Student: The target is large ribosomal subunit protein uL13 from Archaea, or possibly one domain of it: MSGMNIDGDNMILGRMANEVAQYLLAGQNVTIVNAEKVIITGNKENIFKRFKHRTDLSDRANPTHGPFFPKTPARIVRRTIRGMLPWRKPSGRAAYRRLRVFEGVPETLDGTDFTKIENADGARLGTHKIMRVDELSRYLRGE

The starting binder is this nanobody: QVQLVESGGGLVQPGRSLRLSCAASGYISDDDVMAWYRQAPGKQRELVASIFLGFLEDYADSVKGRFTISRDNGKNTVYLQMNSLKPEDTAVYYCNVRSLGYWGQGTQVTVSS

Backbone model:
Amino acid sequence: MSGMNIDGDNMILGRMANEVAQYLLAGQNVTIVNAEKVIITGNKENIFKRFKHRTDLSDRANPTHGPFFPKTPARIVRRTIRGMLPWRKPSGRAAYRRLRVFEGVPETLDGTDFTKIENADGARLGTHKIMRVDELSRYLRGE
Amino acid sequence: QVQLVESGGGLVQPGRSLRLSCAASGYISDDDVMAWYRQAPGKQRELVASIFLGFLEDYADSVKGRFTISRDNGKNTVYLQMNSLKPEDTAVYYCNVRSLGYWGQGTQVTVSS
Repeated sequence: MSGMNIDGDNMILGRMANEVAQYLLAGQNVTIVNAEKVIITGNKENIFKRFKHRTDLSDRANPTHGPFFPKTPARIVRRTIRGMLPWRKPSGRAAYRRLRVFEGVPETLDGTDFTKIENADGARLGTHKIMRVDELSRYLRGE
Repeated sequence: QVQLVESGGGLVQPGRSLRLSCAASGYISDDDVMAWYRQAPGKQRELVASIFLGFLEDYADSVKGRFTISRDNGKNTVYLQMNSLKPEDTAVYYCNVRSLGYWGQGTQVTVSS
């Protein structure tokens, strides 16, 4: 099965996640590195508010609260991609299992050629309001 | 089990606006991506816009800056605000919940003088 190796640096989260979901559904294995450097467009305060609200609803210390939402960069990216897959179906779950996401570039991937998804590249932005996933993660974790 | 109902389509002149709505019956998780697709006669269905968590938006290049997707978290309703409409926006617009693979019946949008 062919694989894709994607550099997440300066990739727009929603756009990248949509493209990656399509690759996964087509049967490709996908590896994403530099998840902490993925970007989100929009007003920073609004992004913080919306993610904070979502994570507060899913208090992990109280299992009767809503579904867990992750606060670490790689898991935020993985969860966004999961939302774009038909994961209630076996095919969607299989697609999700073909996905690997890392912060930075793990040593086991040294020498791997990573590509950018041109359609998701932040260089295409006509706006100046962006925020990195690592900044969001620090906010959600109280750092 | 989940049903999707689109509304808000119609005939409008170029440059005008329309607002499409899609109401979902049944449970839709906050983590589900909701989307609008469109299909013009003789063409493949294409993604117009999608939204995750009520605020993470993605748009087709052809509609970026003119269309805005939003979700009403309390009502399981997604909207597509379409400004500065052009004749090439003419299509049947479909609502979709990406994680479930469910489609609505579609609503016709026609942009014509």

How does it sit?

Tutor: Numbering runs sequentially along each chain, without an antibody scheme. The binder's CDR2 residues F52, L53, F55 and L56 cover a patch including target I40, F51, F69 and T80. Binder D31, D58 and D61 pair with target arginines, while binder V33 and R98 meet target M84. All structures and effects here are computed predictions, and real binding may differ.

Student: The first trial is V33T in CDR1, where valine rests on target G83 and M84 and shares a backbone hydrogen bond with G83. Weaker or stronger?

Tutor: Neither, as predicted. Threonine keeps that bond and adds another to the G83 backbone, perhaps just repaying the cost of taking its hydroxyl out of water. The start remains the running best.

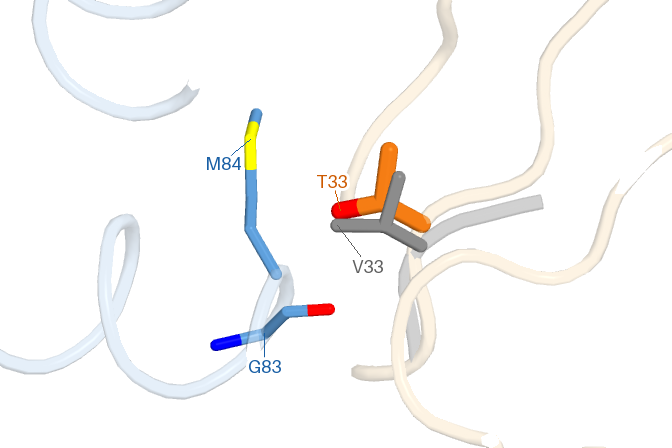
V33T beside target G83 and M84, with the old side chain gray, the new one orange and target residues blue. The close-ups each come from a single predicted structure, whose polar contacts are dashed; only those that persist from model to model count as bonds in the text.

Student: Binder D30, in CDR1, has no steady partner. What would you anticipate from D30E?

Tutor: Essentially no change in predicted binding. The longer acid only grazes target R54 and L57, and is not kept.

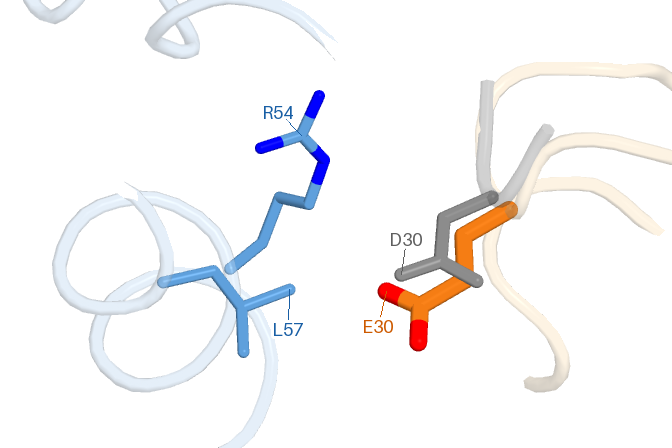
D30E with target R54 and L57.

Student: Binder G54, in CDR2, just brushes target R50. Is G54N favourable?

Tutor: Neutral, by the prediction. Asparagine hardly engages R50 either, so the added amide seems to find no useful partner.

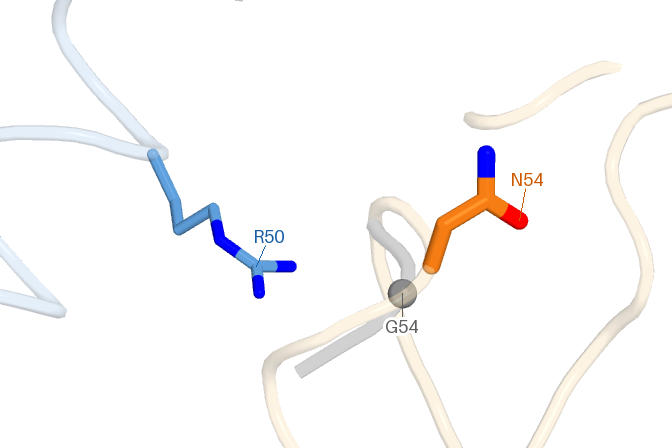
G54N with target R50.

Student: D31G/V33T/F52A repeats the threonine, removes salt bridges to target R54, R79 and R82, and takes a ring off target F69, R79 and T80. Weaker or stronger?

Tutor: Neither is expected. Glycine and alanine make little contact, and threonine again bonds to target G83. Binder L53 shifts onto target R79, binder F55 reaches target F69, and binder E57 pairs with target R50. These adjustments may offset the losses.

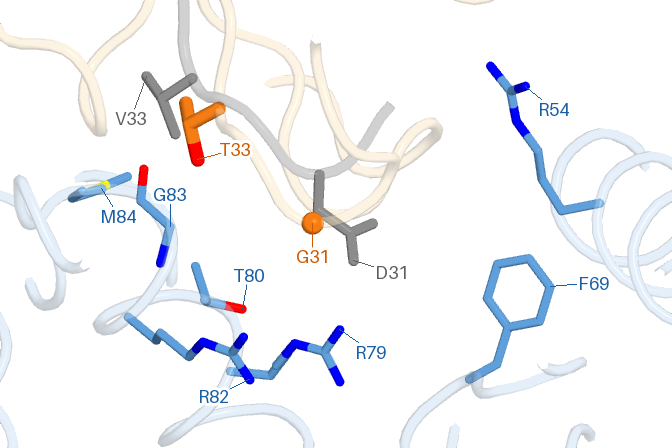
V33T and D31G with target R54, R79, R82, G83 and M84.

Student: D30E/D31P/G54E changes the salt-bridging D31 and two scarcely engaged binder positions. What do you anticipate?

Tutor: A predicted decline, with no reliable placement of the binder. Proline may distort CDR1, but the three mutations cannot be separated.

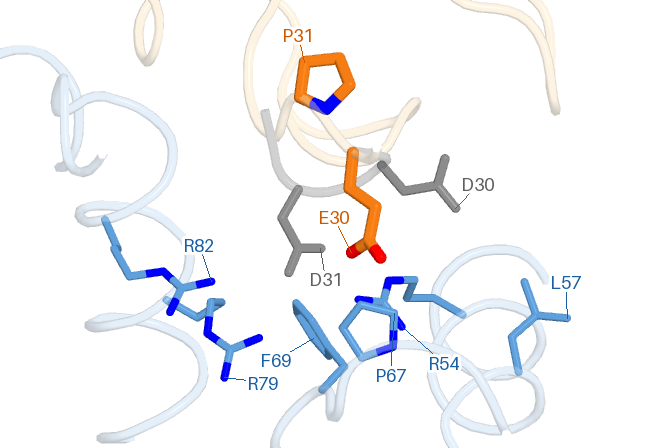
D31P and D30E overlaid on the earlier pose, near target R54, R79 and R82.

Student: Binder L53 lies against target F51, R54 and F69, binder D58 pairs with target R15, and CDR3's S99 skims the target loop around W87. Is L53D/D58Q/S99T favourable?

Tutor: No, it is predicted to be strongly unfavourable, and no dependable pose emerges. Putting a charge against aromatic rings and removing a salt bridge are both plausible costs.

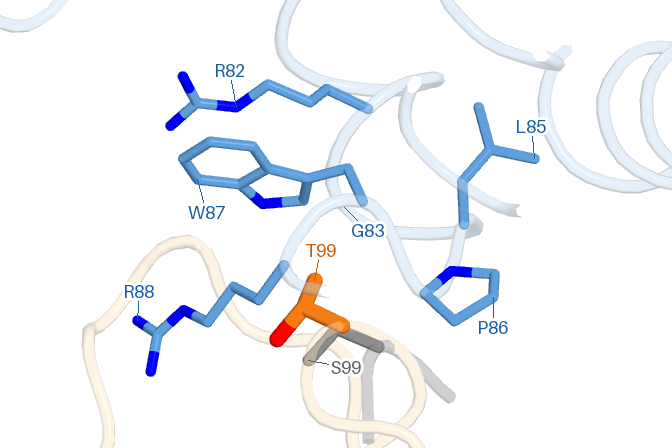
S99T with target L85, P86, W87 and R88.

Student: Still on the starting design, CDR3's R98 hydrogen-bonds to target N18 and touches M84. Weaker or stronger with R98P?

Tutor: Stronger, in the prediction, and it becomes the running best. Proline keeps the M84 contact, while the binder's framework Y37 takes over bonding to N18. It may steady CDR3 and make room for the tyrosine.

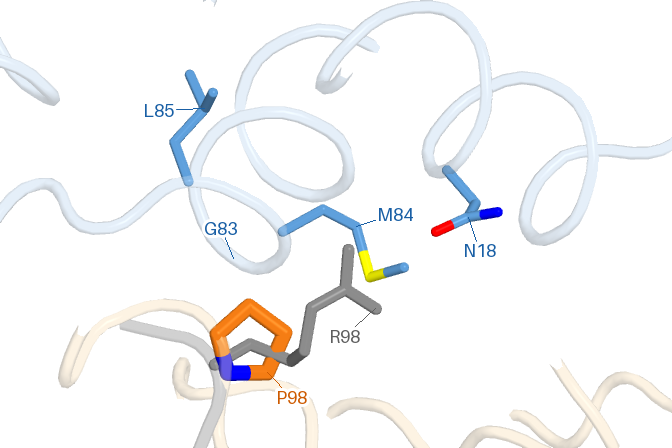
R98P with target N18, G83, M84 and L85.

Student: Binder E57, in CDR2, only grazes target T41. What should E57L do?

Tutor: Essentially nothing to computed binding, so it is dropped. Leucine stays just as peripheral, and a new bond from binder G101's backbone to target K89 brings no evident benefit.

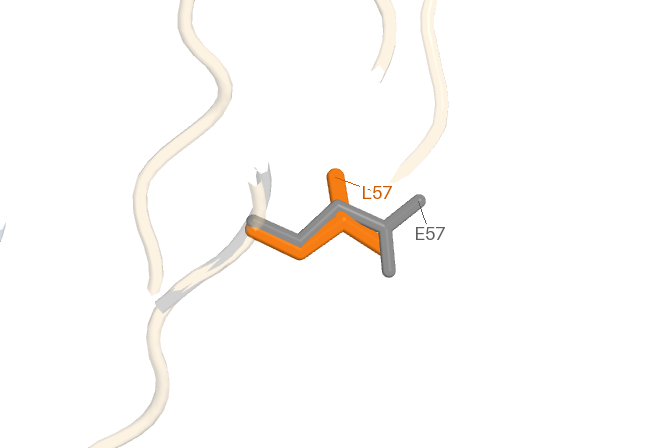
E57L, with no target residue near enough to draw.

Student: Binder Y27's backbone bonds to target R88, and binder L56 contacts target I47 and F51. Binder S99 now touches target W87 and bonds to L85, backbone to backbone. Is Y27E/L56E/S99D favourable?

Tutor: No, predicted binding is far worse, with no trustworthy pose. Even this arginine-rich target may reject acids at its nonpolar spots, though no single mutation can be blamed.

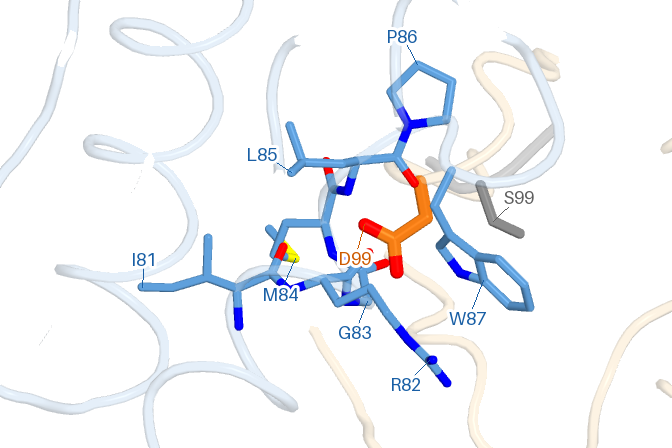
S99D overlaid on the earlier pose, beside target residues I81 through W87.

Student: Binder F52 rests on target R79 and T80. Weaker or stronger with F52Q?

Tutor: Weaker, as modelled. Glutamine keeps T80 but loses R79, and a polar amide probably suits this spot less than a ring does. Still, alanine was tolerated alongside other mutations, so the ring is not always required.

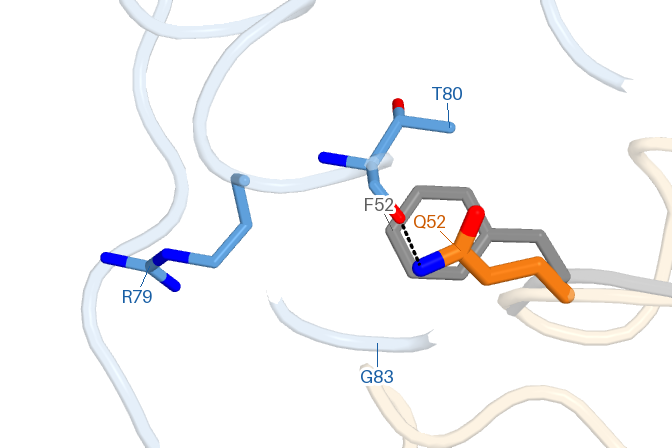
F52Q with target R79, T80 and G83.

Student: F52S/L56W/D58N replaces that ring, the leucine on target I47 and F51, and the aspartate now against target G14. What do you anticipate?

Tutor: A decline in predicted binding. Tryptophan reaches target L13, I40, F51 and T80, and asparagine bonds to target R15. However, serine has no steady partner, and binder Y37 loses target N18. Those losses may outweigh the added packing.

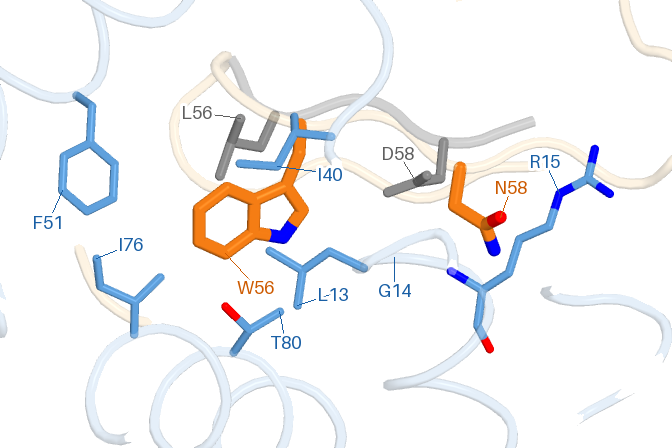
L56W and D58N with target L13, R15, I40, F51 and T80.

Student: Binder P98 sits on target M84. Is P98I favourable?

Tutor: No, it is predicted to be unfavourable. Isoleucine touches both target M84 and L85, but binder Y37, F52 and Y59 lose their contacts with target N18, R79 and R15, respectively. The bulkier residue may nudge the whole binder out of position.

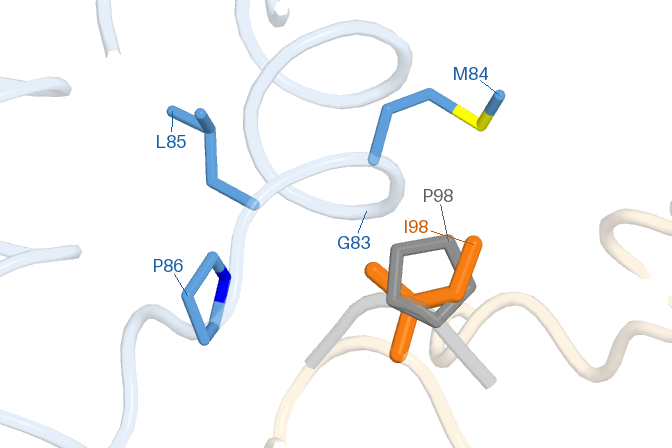
P98I with target G83, M84, L85 and P86.

Student: In the running best, binder D30 forms a salt bridge with target R54. Weaker or stronger with D30E here?

Tutor: Stronger, by the prediction, so it joins R98P in the running best. Glutamate only brushes R54, which does not explain the gain. Elsewhere, binder F52 moves from target R79 to L13 and G14, and binder L53 moves from target F51 to R79. That repacking may help. The same mutation was neutral earlier, so its effect appears to depend on its background.

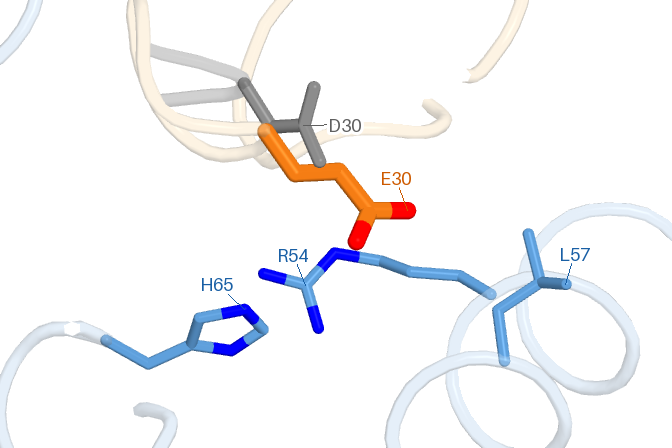
D30E with target R54, L57 and H65.

Student: Binder S29 skims target R88, binder F52 covers target L13, G14 and T80, and binder P98 meets target M84. What do you anticipate from S29T/F52S/P98S?

Tutor: A predicted decline. Positions 29 and 98 keep similar contacts, but S52 hardly reaches the target, and binder F55 loses target I47, F51 and L136. Looser CDR2 packing or a more flexible CDR3 could be responsible.

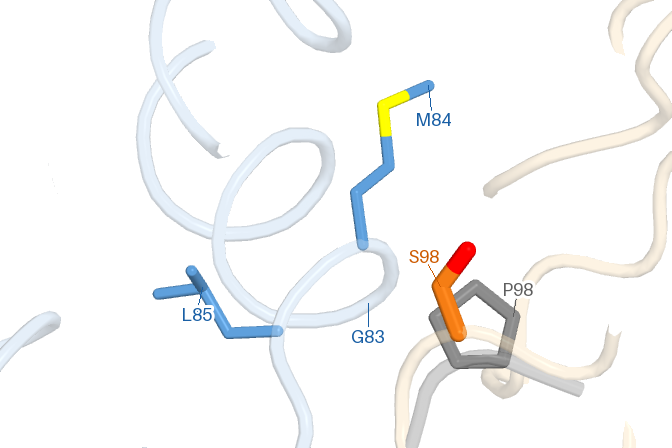
P98S with target G83, M84 and L85.

Student: Binder S99 lies against target W87. Is S99F favourable?

Tutor: No, strongly unfavourable in the prediction. Phenylalanine still touches W87 and adds a backbone hydrogen bond to it, but binder D32 loses its salt bridge to target R88, and binder N73 leaves target L57. The ring may crowd the target loop, although the contacts only partly explain so large a drop.

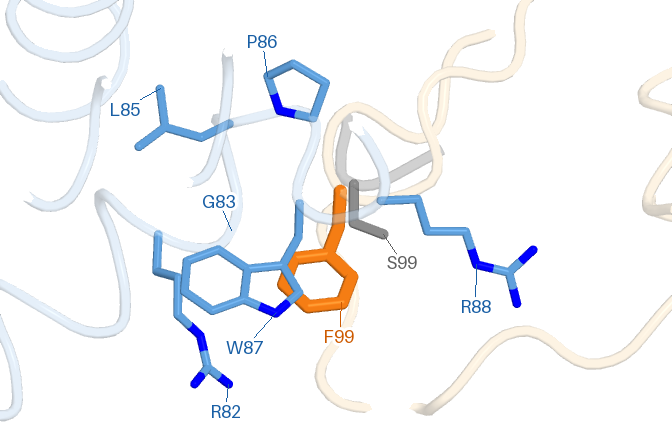
S99F with target L85, P86, W87 and R88.

Student: Binder D31 pairs with target R54 and R79, binder V33 rests on target G83 and M84, and binder S99 touches target W87. Weaker or stronger with D31G/V33T/S99A?

Tutor: Stronger, as computed, and all three are kept. Glycine gives up the salt bridges, threonine bonds to target G83's backbone, and alanine forms a backbone-to-backbone bond with target R88. Smaller side chains may let the loops settle together, but no mutation earns the credit alone.

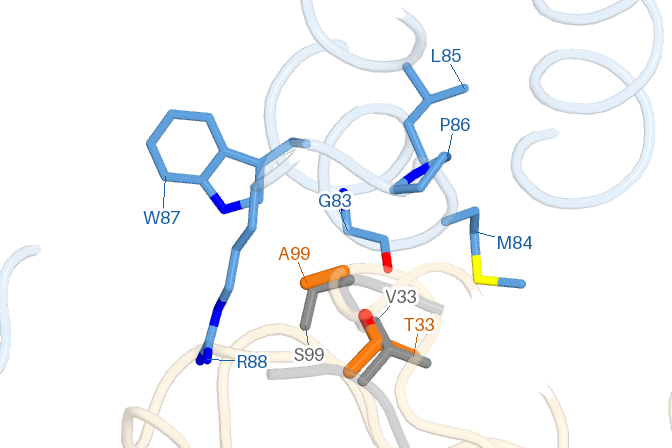
S99A and V33T with target G83, M84, W87 and R88.

Student: Which design is best overall?

Tutor: The one carrying D30E/D31G/V33T/R98P/S99A. It has a confidently modelled interface and is predicted to bind far better than the start: QVQLVESGGGLVQPGRSLRLSCAASGYISEGDTMAWYRQAPGKQRELVASIFLGFLEDYADSVKGRFTISRDNGKNTVYLQMNSLKPEDTAVYYCNVPALGYWGQGTQVTVSS

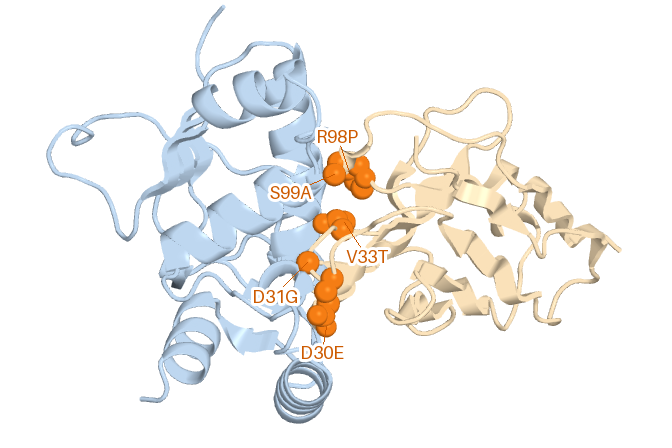
The whole final complex, with the target pale blue, the binder pale orange and side chains that differ from the start as orange spheres.

Student: What does this target want from a binder?

Tutor: The predictions favour a hydrophobic CDR2, with binder F52 on target L13, G14 and T80, L53 on target R79, F55 among target I47, F51, F69 and L136, and L56 on target I40. Around it, binder acids meet target arginines: D32 with R88, E57 with R50, D58 with R15, and D61 with R15 and R124. Not every such pair is needed, since position 31 can be glycine in combination, and glutamate at 30 helps without a salt bridge once proline occupies 98.

Along the target stretch from G83 to K89, they favour proline at binder 98, a small residue at 99, threonine or valine at 33, and hydrogen bonds involving the backbone, with binder Y37 free to reach target N18. They argue against bulk at 99, isoleucine at 98 and polar replacements at 52. Acids at 53 or 56 also look risky, though that evidence comes only from combined mutations.